Mutating an antibody Fv against a Dickeya FeoA family protein

The target is a FeoA family protein from Dickeya: MTLEALAVGTQWRVLGFQKGSADYRKRLLALGVTPGVEFSVSRVAPLGDPIELRLRGASISVRKGEAQILILEKC

The starting Fv, with each chain numbered sequentially: VH: DVQLKQSGSSLVQPSQSLSVTCTVSGFSLTKAGVHWVRQSPGKGLEWLGVIYKDGKTDYNAAFISRLSITKDNSKSQVFFKMNSLQARDTAIYYCARDNPGGKPPYGMDYWGQGTSVTVSS VL: DIQVTQTPSSLSASLGGKVTITCKTSQDIYKYLAWYQHKPGKGPRLLIHYASTLQPGIPSRFSGSGSGRDYSFSISNLEPEDIATYYCLQELDDDTFGGGTKLEIK

Backbone model:
Amino acid sequence: MTLEALAVGTQWRVLGFQKGSADYRKRLLALGVTPGVEFSVSRVAPLGDPIELRLRGASISVRKGEAQILILEKC
Amino acid sequence: DVQLKQSGSSLVQPSQSLSVTCTVSGFSLTKAGVHWVRQSPGKGLEWLGVIYKDGKTDYNAAFISRLSITKDNSKSQVFFKMNSLQARDTAIYYCARDNPGGKPPYGMDYWGQGTSVTVSS
Amino acid sequence: DIQVTQTPSSLSASLGGKVTITCKTSQDIYKYLAWYQHKPGKGPRLLIHYASTLQPGIPSRFSGSGSGRDYSFSISNLEPEDIATYYCLQELDDDTFGGGTKLEIK
């Protein structure tokens, strides 16, 4: 999956995390971006960073680098 | 055909360093990471660390002060170095491929033959 | 760090029987748990990843299940070749092996 696919209005389910930076994985888990969660893309800043996600009834912002480690399935 | 081949057995004197080379074939080190794991006599398996496809490393906290994992992508080689060996470090050391595929892509799916390391007392 | 408690430390069972090994973790690992078989003189062999997914070529008499902090591994129809030490591995954060379970067949 590429970051360009995370367009406003698209919906996704988190399947897991690519291996690499543990710091990114720990932050995503702390924000509630966990395997099995579904989210929608509500906003993308002009330079593509940050990206606003809507999940579990809340909005969160993630950095482009953090989003790149997600393994996603489009809903 | 995925293979990981390790350098041969070593006899190491106390306080000296261990170096093991893991040469991979059938896949690229730019597409998959490589873990290091050891099996001690009387103990089970211990995870030591990993070098990921992008070159970043994570180390077991108990070993981080004396462990270095590096690689050369063009030579398909991963280099494991551990300093300050003691008798308790006598073990069989393995490299293993970080599973690069699937959803989710976890597990160490292919393993080297092992390198027997004896630290003389 | 994520602690992994594997039980039991050893098992003895009959040919054709069934055994079950458990791993408990200190926090939710979202099924990022694998099971390995290790025989003397050989490298470890990955049997199951993502808690329940069999690796290609692994017989279906091996199975895994679980979620959250509680995971189980079973071998049905025990065969002599199953004599080995079995390990779980959590893979969510900086891989941690369980203590291992030594299986003997009487």

All structures and binding effects here are computed rather than measured, so read each as a prediction.

The first mutant is heavy-chain P105L, which replaces a CDR-H3 proline resting against target I71. How does it change binding? It leaves predicted binding about as is. The leucine gives up I71 and only grazes target K19, which suggests that the proline's contact is not essential. The starting Fv remains the best design so far.

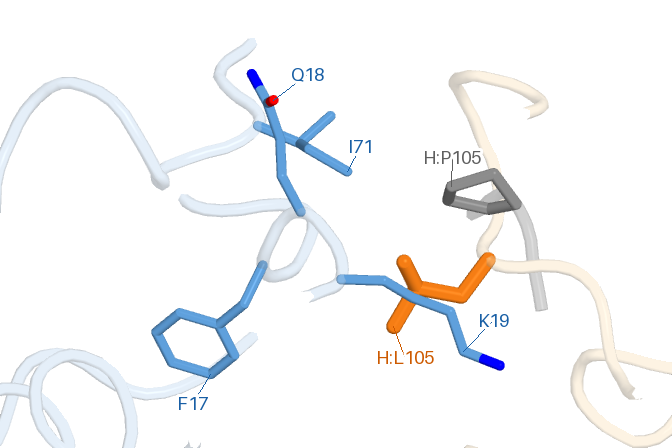
Heavy-chain P105L near target F17, Q18, K19 and I71, with the old side chain gray, the new one orange and target residues blue. Only one of the repeated predictions is pictured each time, with dashes for its possible hydrogen bonds; only those that persist from model to model count as bonds in the text.

Heavy-chain Y106, in CDR-H3, hydrogen-bonds to the backbone of target F17 and lies against target K19. In which direction, if any, does Y106L move binding? There is no clear predicted shift, and tyrosine stays. Leucine makes no lasting target contact, and light-chain D93 loses its salt bridge to target K26. However, heavy-chain D58 gains contact with target A22 and a salt bridge to target R25, which may offset those losses.

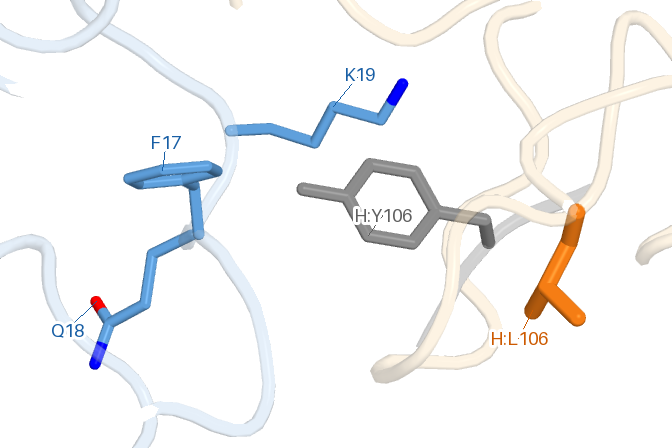
Heavy-chain Y106L near target F17, Q18 and K19.

Heavy-chain D98, also in CDR-H3, sits against target K19 and forms a salt bridge with it. How would D98E change engagement with the target? Modelled engagement is essentially unchanged, so the mutation is dropped. Glutamate keeps the charge but is one methylene longer, and it only brushes K19. This particular salt bridge seems to add little.

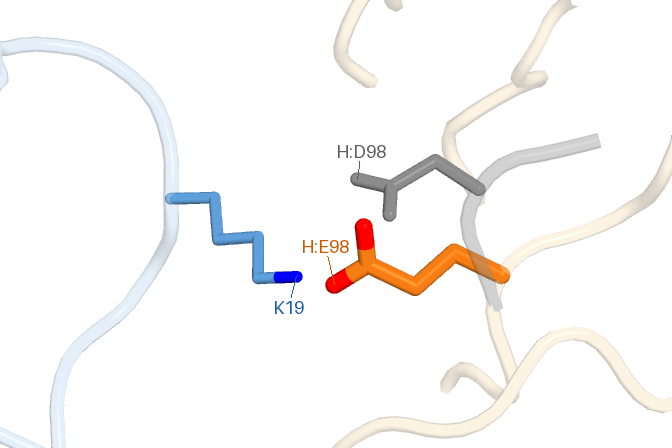
Heavy-chain D98E beside target K19.

Light-chain D95, in CDR-L3, has no stable contact with the target at this stage. Is D95S good or bad news for binding? The prediction is neutral news, and aspartate is retained. Serine makes no stable contact either, so removing the charge appears to cost little in this pose.

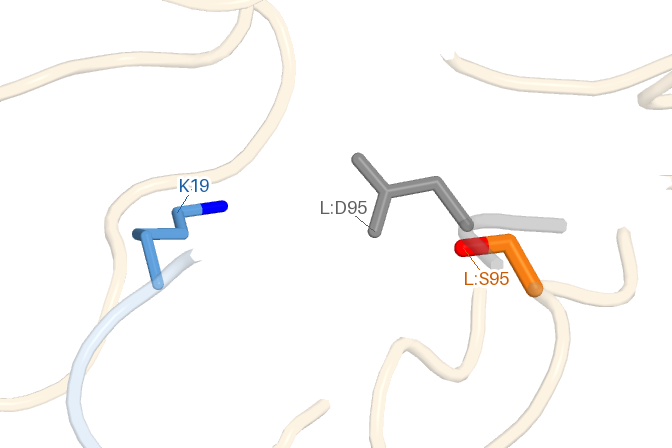
Light-chain D95S near target K19.

Heavy-chain P104T replaces a CDR-H3 proline that makes no lasting target contact. What does it do to binding? It boosts predicted binding, and this mutant becomes the best design so far. Threonine makes no lasting contact either, so direct contacts do not explain the gain. Removing the proline ring's restraint on the backbone may let the loop settle more favorably.

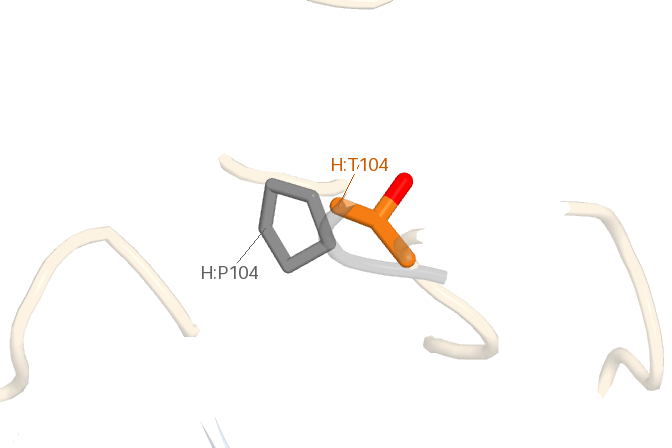
Heavy-chain P104T, with no target residue close enough to draw.

With P104T in place, heavy-chain Y52 in CDR-H2 lies along the target loop at K19, G20 and S21 and hydrogen-bonds to the G20 backbone. Which way, if either, does binding move with Y52R? Downward: predicted binding deteriorates, and the mutation is discarded. The mutant cannot be placed reliably on the target, so its contacts are unknown. A long, positive side chain plausibly fits poorly near target K19 and R25, which are also positive.

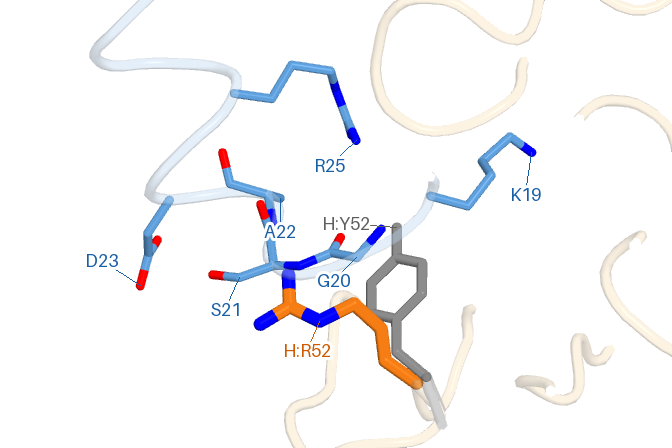
Heavy-chain Y52R laid onto the earlier design's pose, near target K19, G20, S21, A22, D23 and R25.

Heavy-chain H35, in CDR-H1, only just reaches target K19. How would H35W alter engagement? It is predicted to weaken engagement, so histidine stays. Tryptophan actually makes fuller contact with K19, so that contact does not account for the loss. Position 35 usually lies near the junction of the two variable domains, where a larger ring may crowd its neighbors.

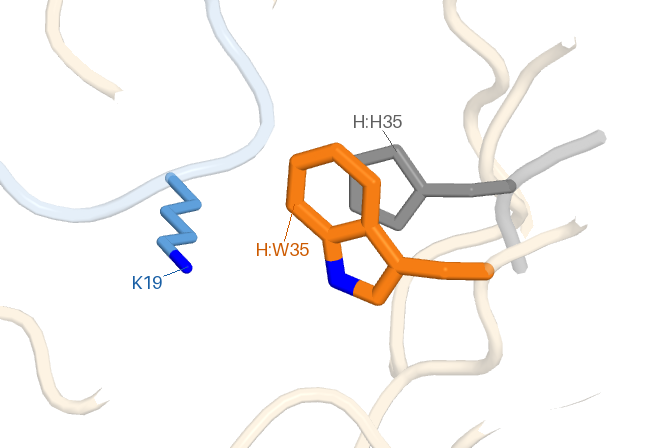
Heavy-chain H35W beside target K19.

Light-chain Y32, in CDR-L1, leans on target F17 and hydrogen-bonds to its backbone. Is Y32E good or bad news for binding? Bad news: predicted binding suffers, and the mutation is rejected. Glutamate loses the hydrogen bond and only skims target G16, F17 and P35. This largely nonpolar patch probably offers a carboxylate little in return for shedding its water.

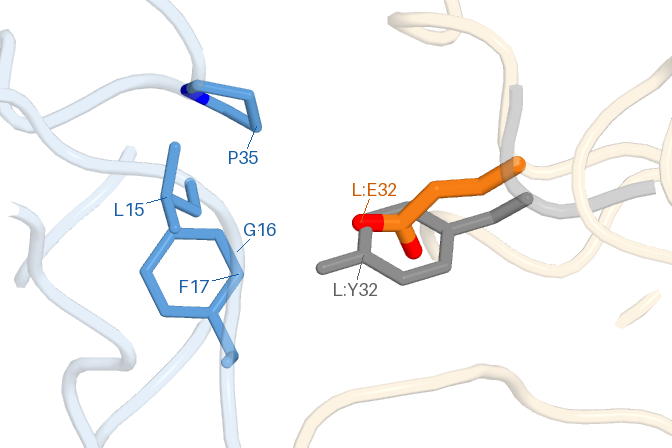
Light-chain Y32E near target L15, G16, F17 and P35.

Heavy-chain D58W replaces a CDR-H2 aspartate in faint contact with target A22. How does it change binding? It erodes predicted binding, so aspartate stays. Tryptophan makes only glancing contact with target D23 and K26. The likely cost is trading a negative charge near the target's basic helix for a bulky ring that finds nowhere to nestle.

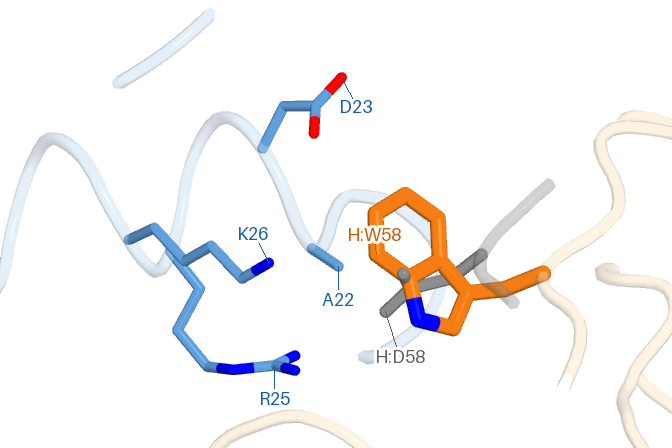
Heavy-chain D58W near target A22, D23, R25 and K26.

Light-chain Y32I replaces the tyrosine that rests on target F17 and bonds to its backbone. What is the direction of any change in binding? Upward: predicted binding improves, and Y32I joins heavy-chain P104T in the best design so far. Isoleucine itself just brushes target P35, but other contacts shift. Heavy-chain K103 gains a salt bridge to target E73, heavy-chain Y106 meets target G16, and light-chain Y30 meets target L29. Meanwhile, heavy-chain D98 loses its packing against target K19, and light-chain D93 its salt bridge to target K26. Glutamate and isoleucine both give up the tyrosine's hydrogen bond, so their opposite outcomes suggest that a compact, nonpolar side chain suits this patch.

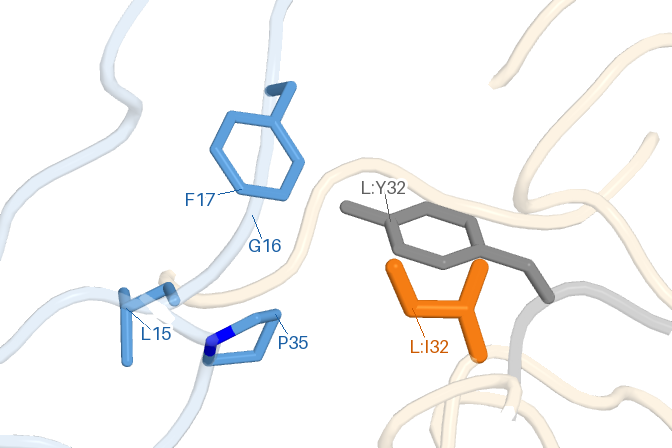
Light-chain Y32I near target L15, G16, F17 and P35.

Heavy-chain Y52 now rests against target K19 and G20. How would Y52N change engagement? It strengthens modelled engagement and is carried forward into the best design so far. Asparagine lies against K19 and hydrogen-bonds to its backbone. Heavy-chain H35 and V50 close in on the same lysine, while heavy-chain K56 meets target G20. The salt bridge from heavy-chain K103 to target E73 is lost, as are the contacts of light-chain Y30 with target L29 and light-chain L92 with target F17. A short, neutral amide probably lets the target loop approach CDR-H2 more closely than tyrosine or arginine allows.

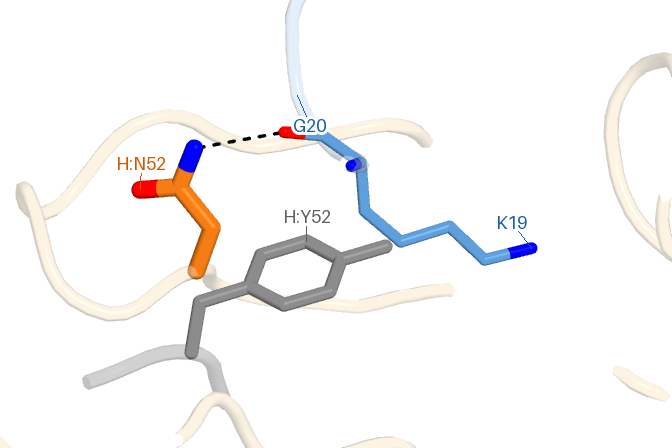
Heavy-chain Y52N beside target K19 and G20.

In this design, heavy-chain K103 in CDR-H3 only grazes target L15. Is K103Y good or bad news for binding? Neither, by prediction, and lysine stays. Tyrosine makes light contact with target L15 and E73. Neither side chain is firmly engaged, which suggests a tolerant position at the rim of the interface.

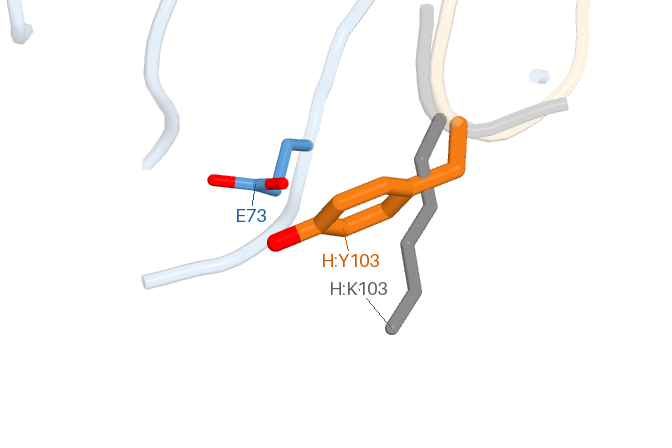
Heavy-chain K103Y near target E73.

Heavy-chain V34I enlarges a CDR-H1 valine with no persistent target contact. What happens to binding? Predicted binding stays about where it is, and the mutation is not kept. Isoleucine does not engage the target either. This position probably faces into the antibody domain, which seems to accommodate the extra carbon.

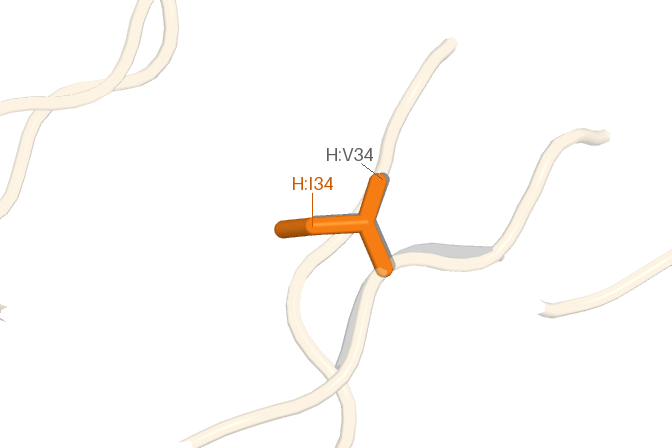
Heavy-chain V34I, with no target residue near enough to show.

Heavy-chain P100, in CDR-H3, also lacks a stable target contact. Does P100V move binding in either direction? No clear movement is predicted, and proline stays. Valine makes no stable contact of its own. Heavy-chain K103 regains its salt bridge to target E73 while heavy-chain P105 loses contact with target L15, apparently an even trade within the loop.

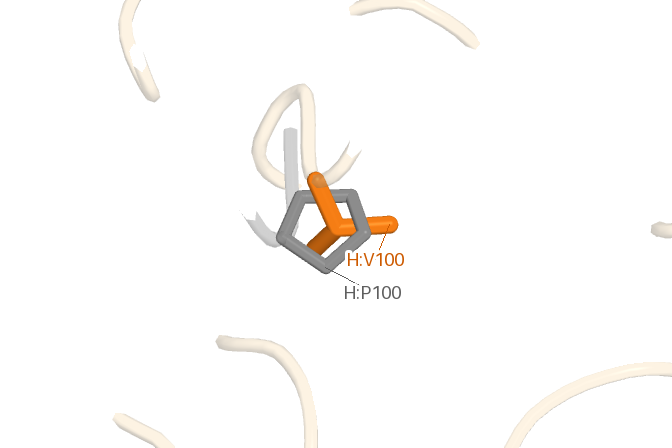
Heavy-chain P100V, with no target residue within drawing distance.

Heavy-chain V50, in CDR-H2, presses against target K19. How would V50E affect engagement? It is predicted to weaken engagement greatly, so valine stays. Glutamate does form a salt bridge with K19, but heavy-chain H35 and N52 stop packing against that lysine, and heavy-chain K56 leaves target G20. New contacts from heavy-chain K103 to target E73, light-chain Y30 to target L29 and light-chain L92 to target F17 do not compensate. In the best design so far, K19 already pairs with light-chain E91 and D95. Another acid probably crowds like charges together while removing a nonpolar surface for the lysine's hydrocarbon stem.

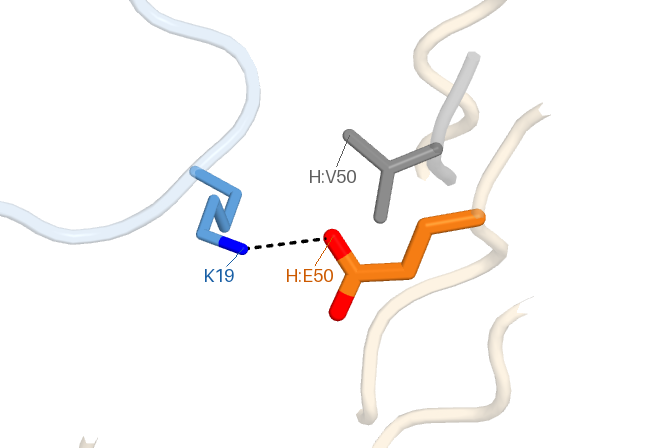
Heavy-chain V50E beside target K19.

Heavy-chain Y106 now lies against target G16 and K19 and still hydrogen-bonds to the backbone of target F17. Is Y106W good or bad news for binding? It is neutral news for predicted binding, and tyrosine is retained. Tryptophan loses the hydrogen bond and settles on target L15 and G16. Heavy-chain P105 leaves L15, and the backbone hydrogen bonds from light-chain E91 to target K19 and light-chain L92 to target R25 disappear. In exchange, heavy-chain K103 contacts target L15 and pairs with target E73, while light-chain D94 pairs with target K26. As with leucine here, gains elsewhere seem to balance the losses.

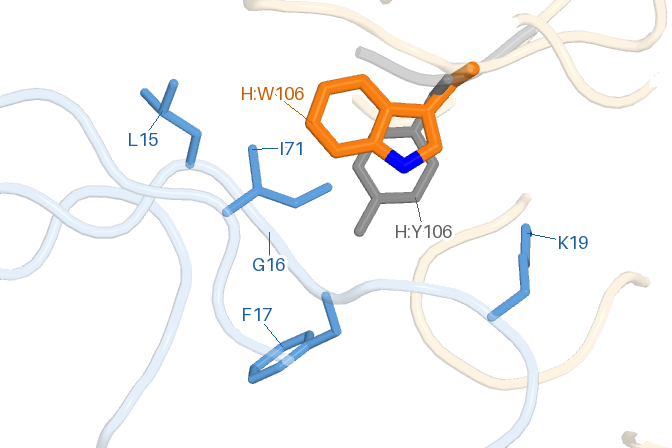
Heavy-chain Y106W near target L15, G16, F17, K19 and I71.

Heavy-chain K53R replaces a CDR-H2 lysine that just reaches target Q18. How does it change binding? It is expected to leave binding much as is, and it is not adopted. Arginine keeps both the positive charge and the faint contact with Q18, so the target probably meets a very similar surface.

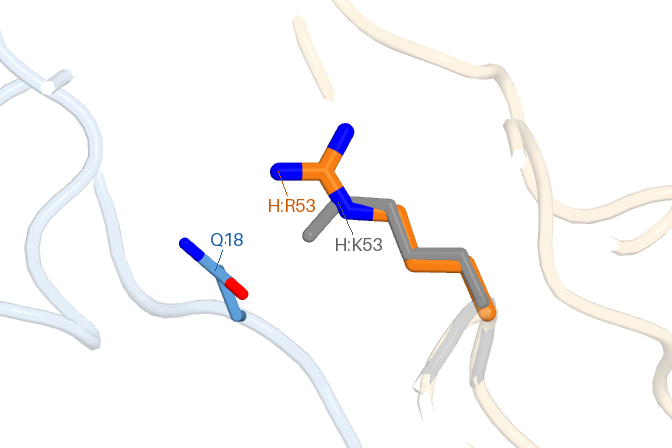
Heavy-chain K53R near target Q18.

Heavy-chain D98, which began in a salt bridge with target K19, now only brushes it. In this setting, which way does D98E move binding, if at all? No real change is predicted, and aspartate stays. The longer glutamate now rests against K19, but the closer contact brings no evident benefit. Either acid seems acceptable in both settings.

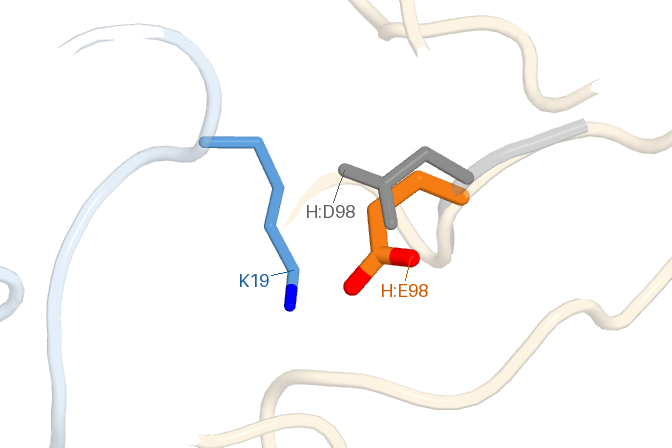
Heavy-chain D98E beside target K19 in the later design.

The best design overall combines heavy-chain Y52N/P104T with light-chain Y32I. It is predicted to bind far better than the starting Fv, with moderate confidence in the modelled interface. Its sequence is: VH: DVQLKQSGSSLVQPSQSLSVTCTVSGFSLTKAGVHWVRQSPGKGLEWLGVINKDGKTDYNAAFISRLSITKDNSKSQVFFKMNSLQARDTAIYYCARDNPGGKTPYGMDYWGQGTSVTVSS VL: DIQVTQTPSSLSASLGGKVTITCKTSQDIYKILAWYQHKPGKGPRLLIHYASTLQPGIPSRFSGSGSGRDYSFSISNLEPEDIATYYCLQELDDDTFGGGTKLEIK

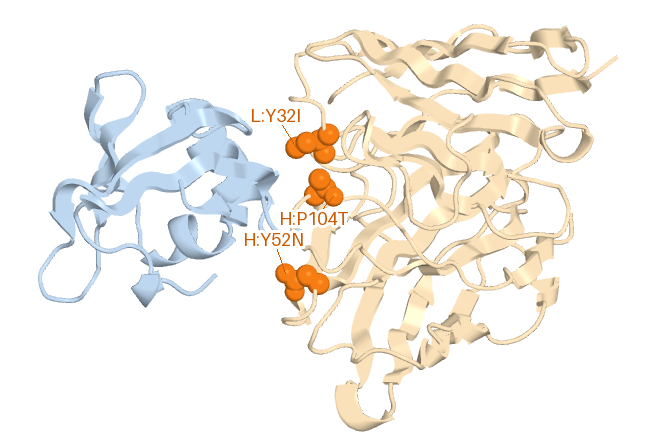
The whole final complex, with the target pale blue, the binder pale orange and the side chains that differ from the start as orange spheres.

The predictions favor a binder that fits closely around target K19 and G20. Heavy-chain H35 and V50 flank the lysine, a short polar residue at heavy-chain 52 bonds to its backbone, and light-chain E91 and D95 pair with its charge. Heavy-chain K56 and D58 cover G20. The target's basic helix is met by acids, with heavy-chain D58 and light-chain D93 and D94 pairing with R25, and D93 also reaching target K26.

The less polar target surface at L15, G16, P35 and I71 is matched by nonpolar and aromatic side chains: light-chain Y30 and I32, and heavy-chain P105 and Y106. Light-chain Y50 adds a hydrogen bond to the backbone of target L15. A compact hydrophobic residue is favored at light-chain 32, whereas heavy-chain 105 and 106 tolerate the replacements tried. Threonine is favored over proline at heavy-chain 104, possibly through loop shape.

The predictions argue against tryptophan at heavy-chain 35 or 58, arginine at heavy-chain 52, and glutamate at light-chain 32. They argue most strongly against glutamate at heavy-chain 50, where a snug fit around target K19 appears to be worth more than another salt bridge.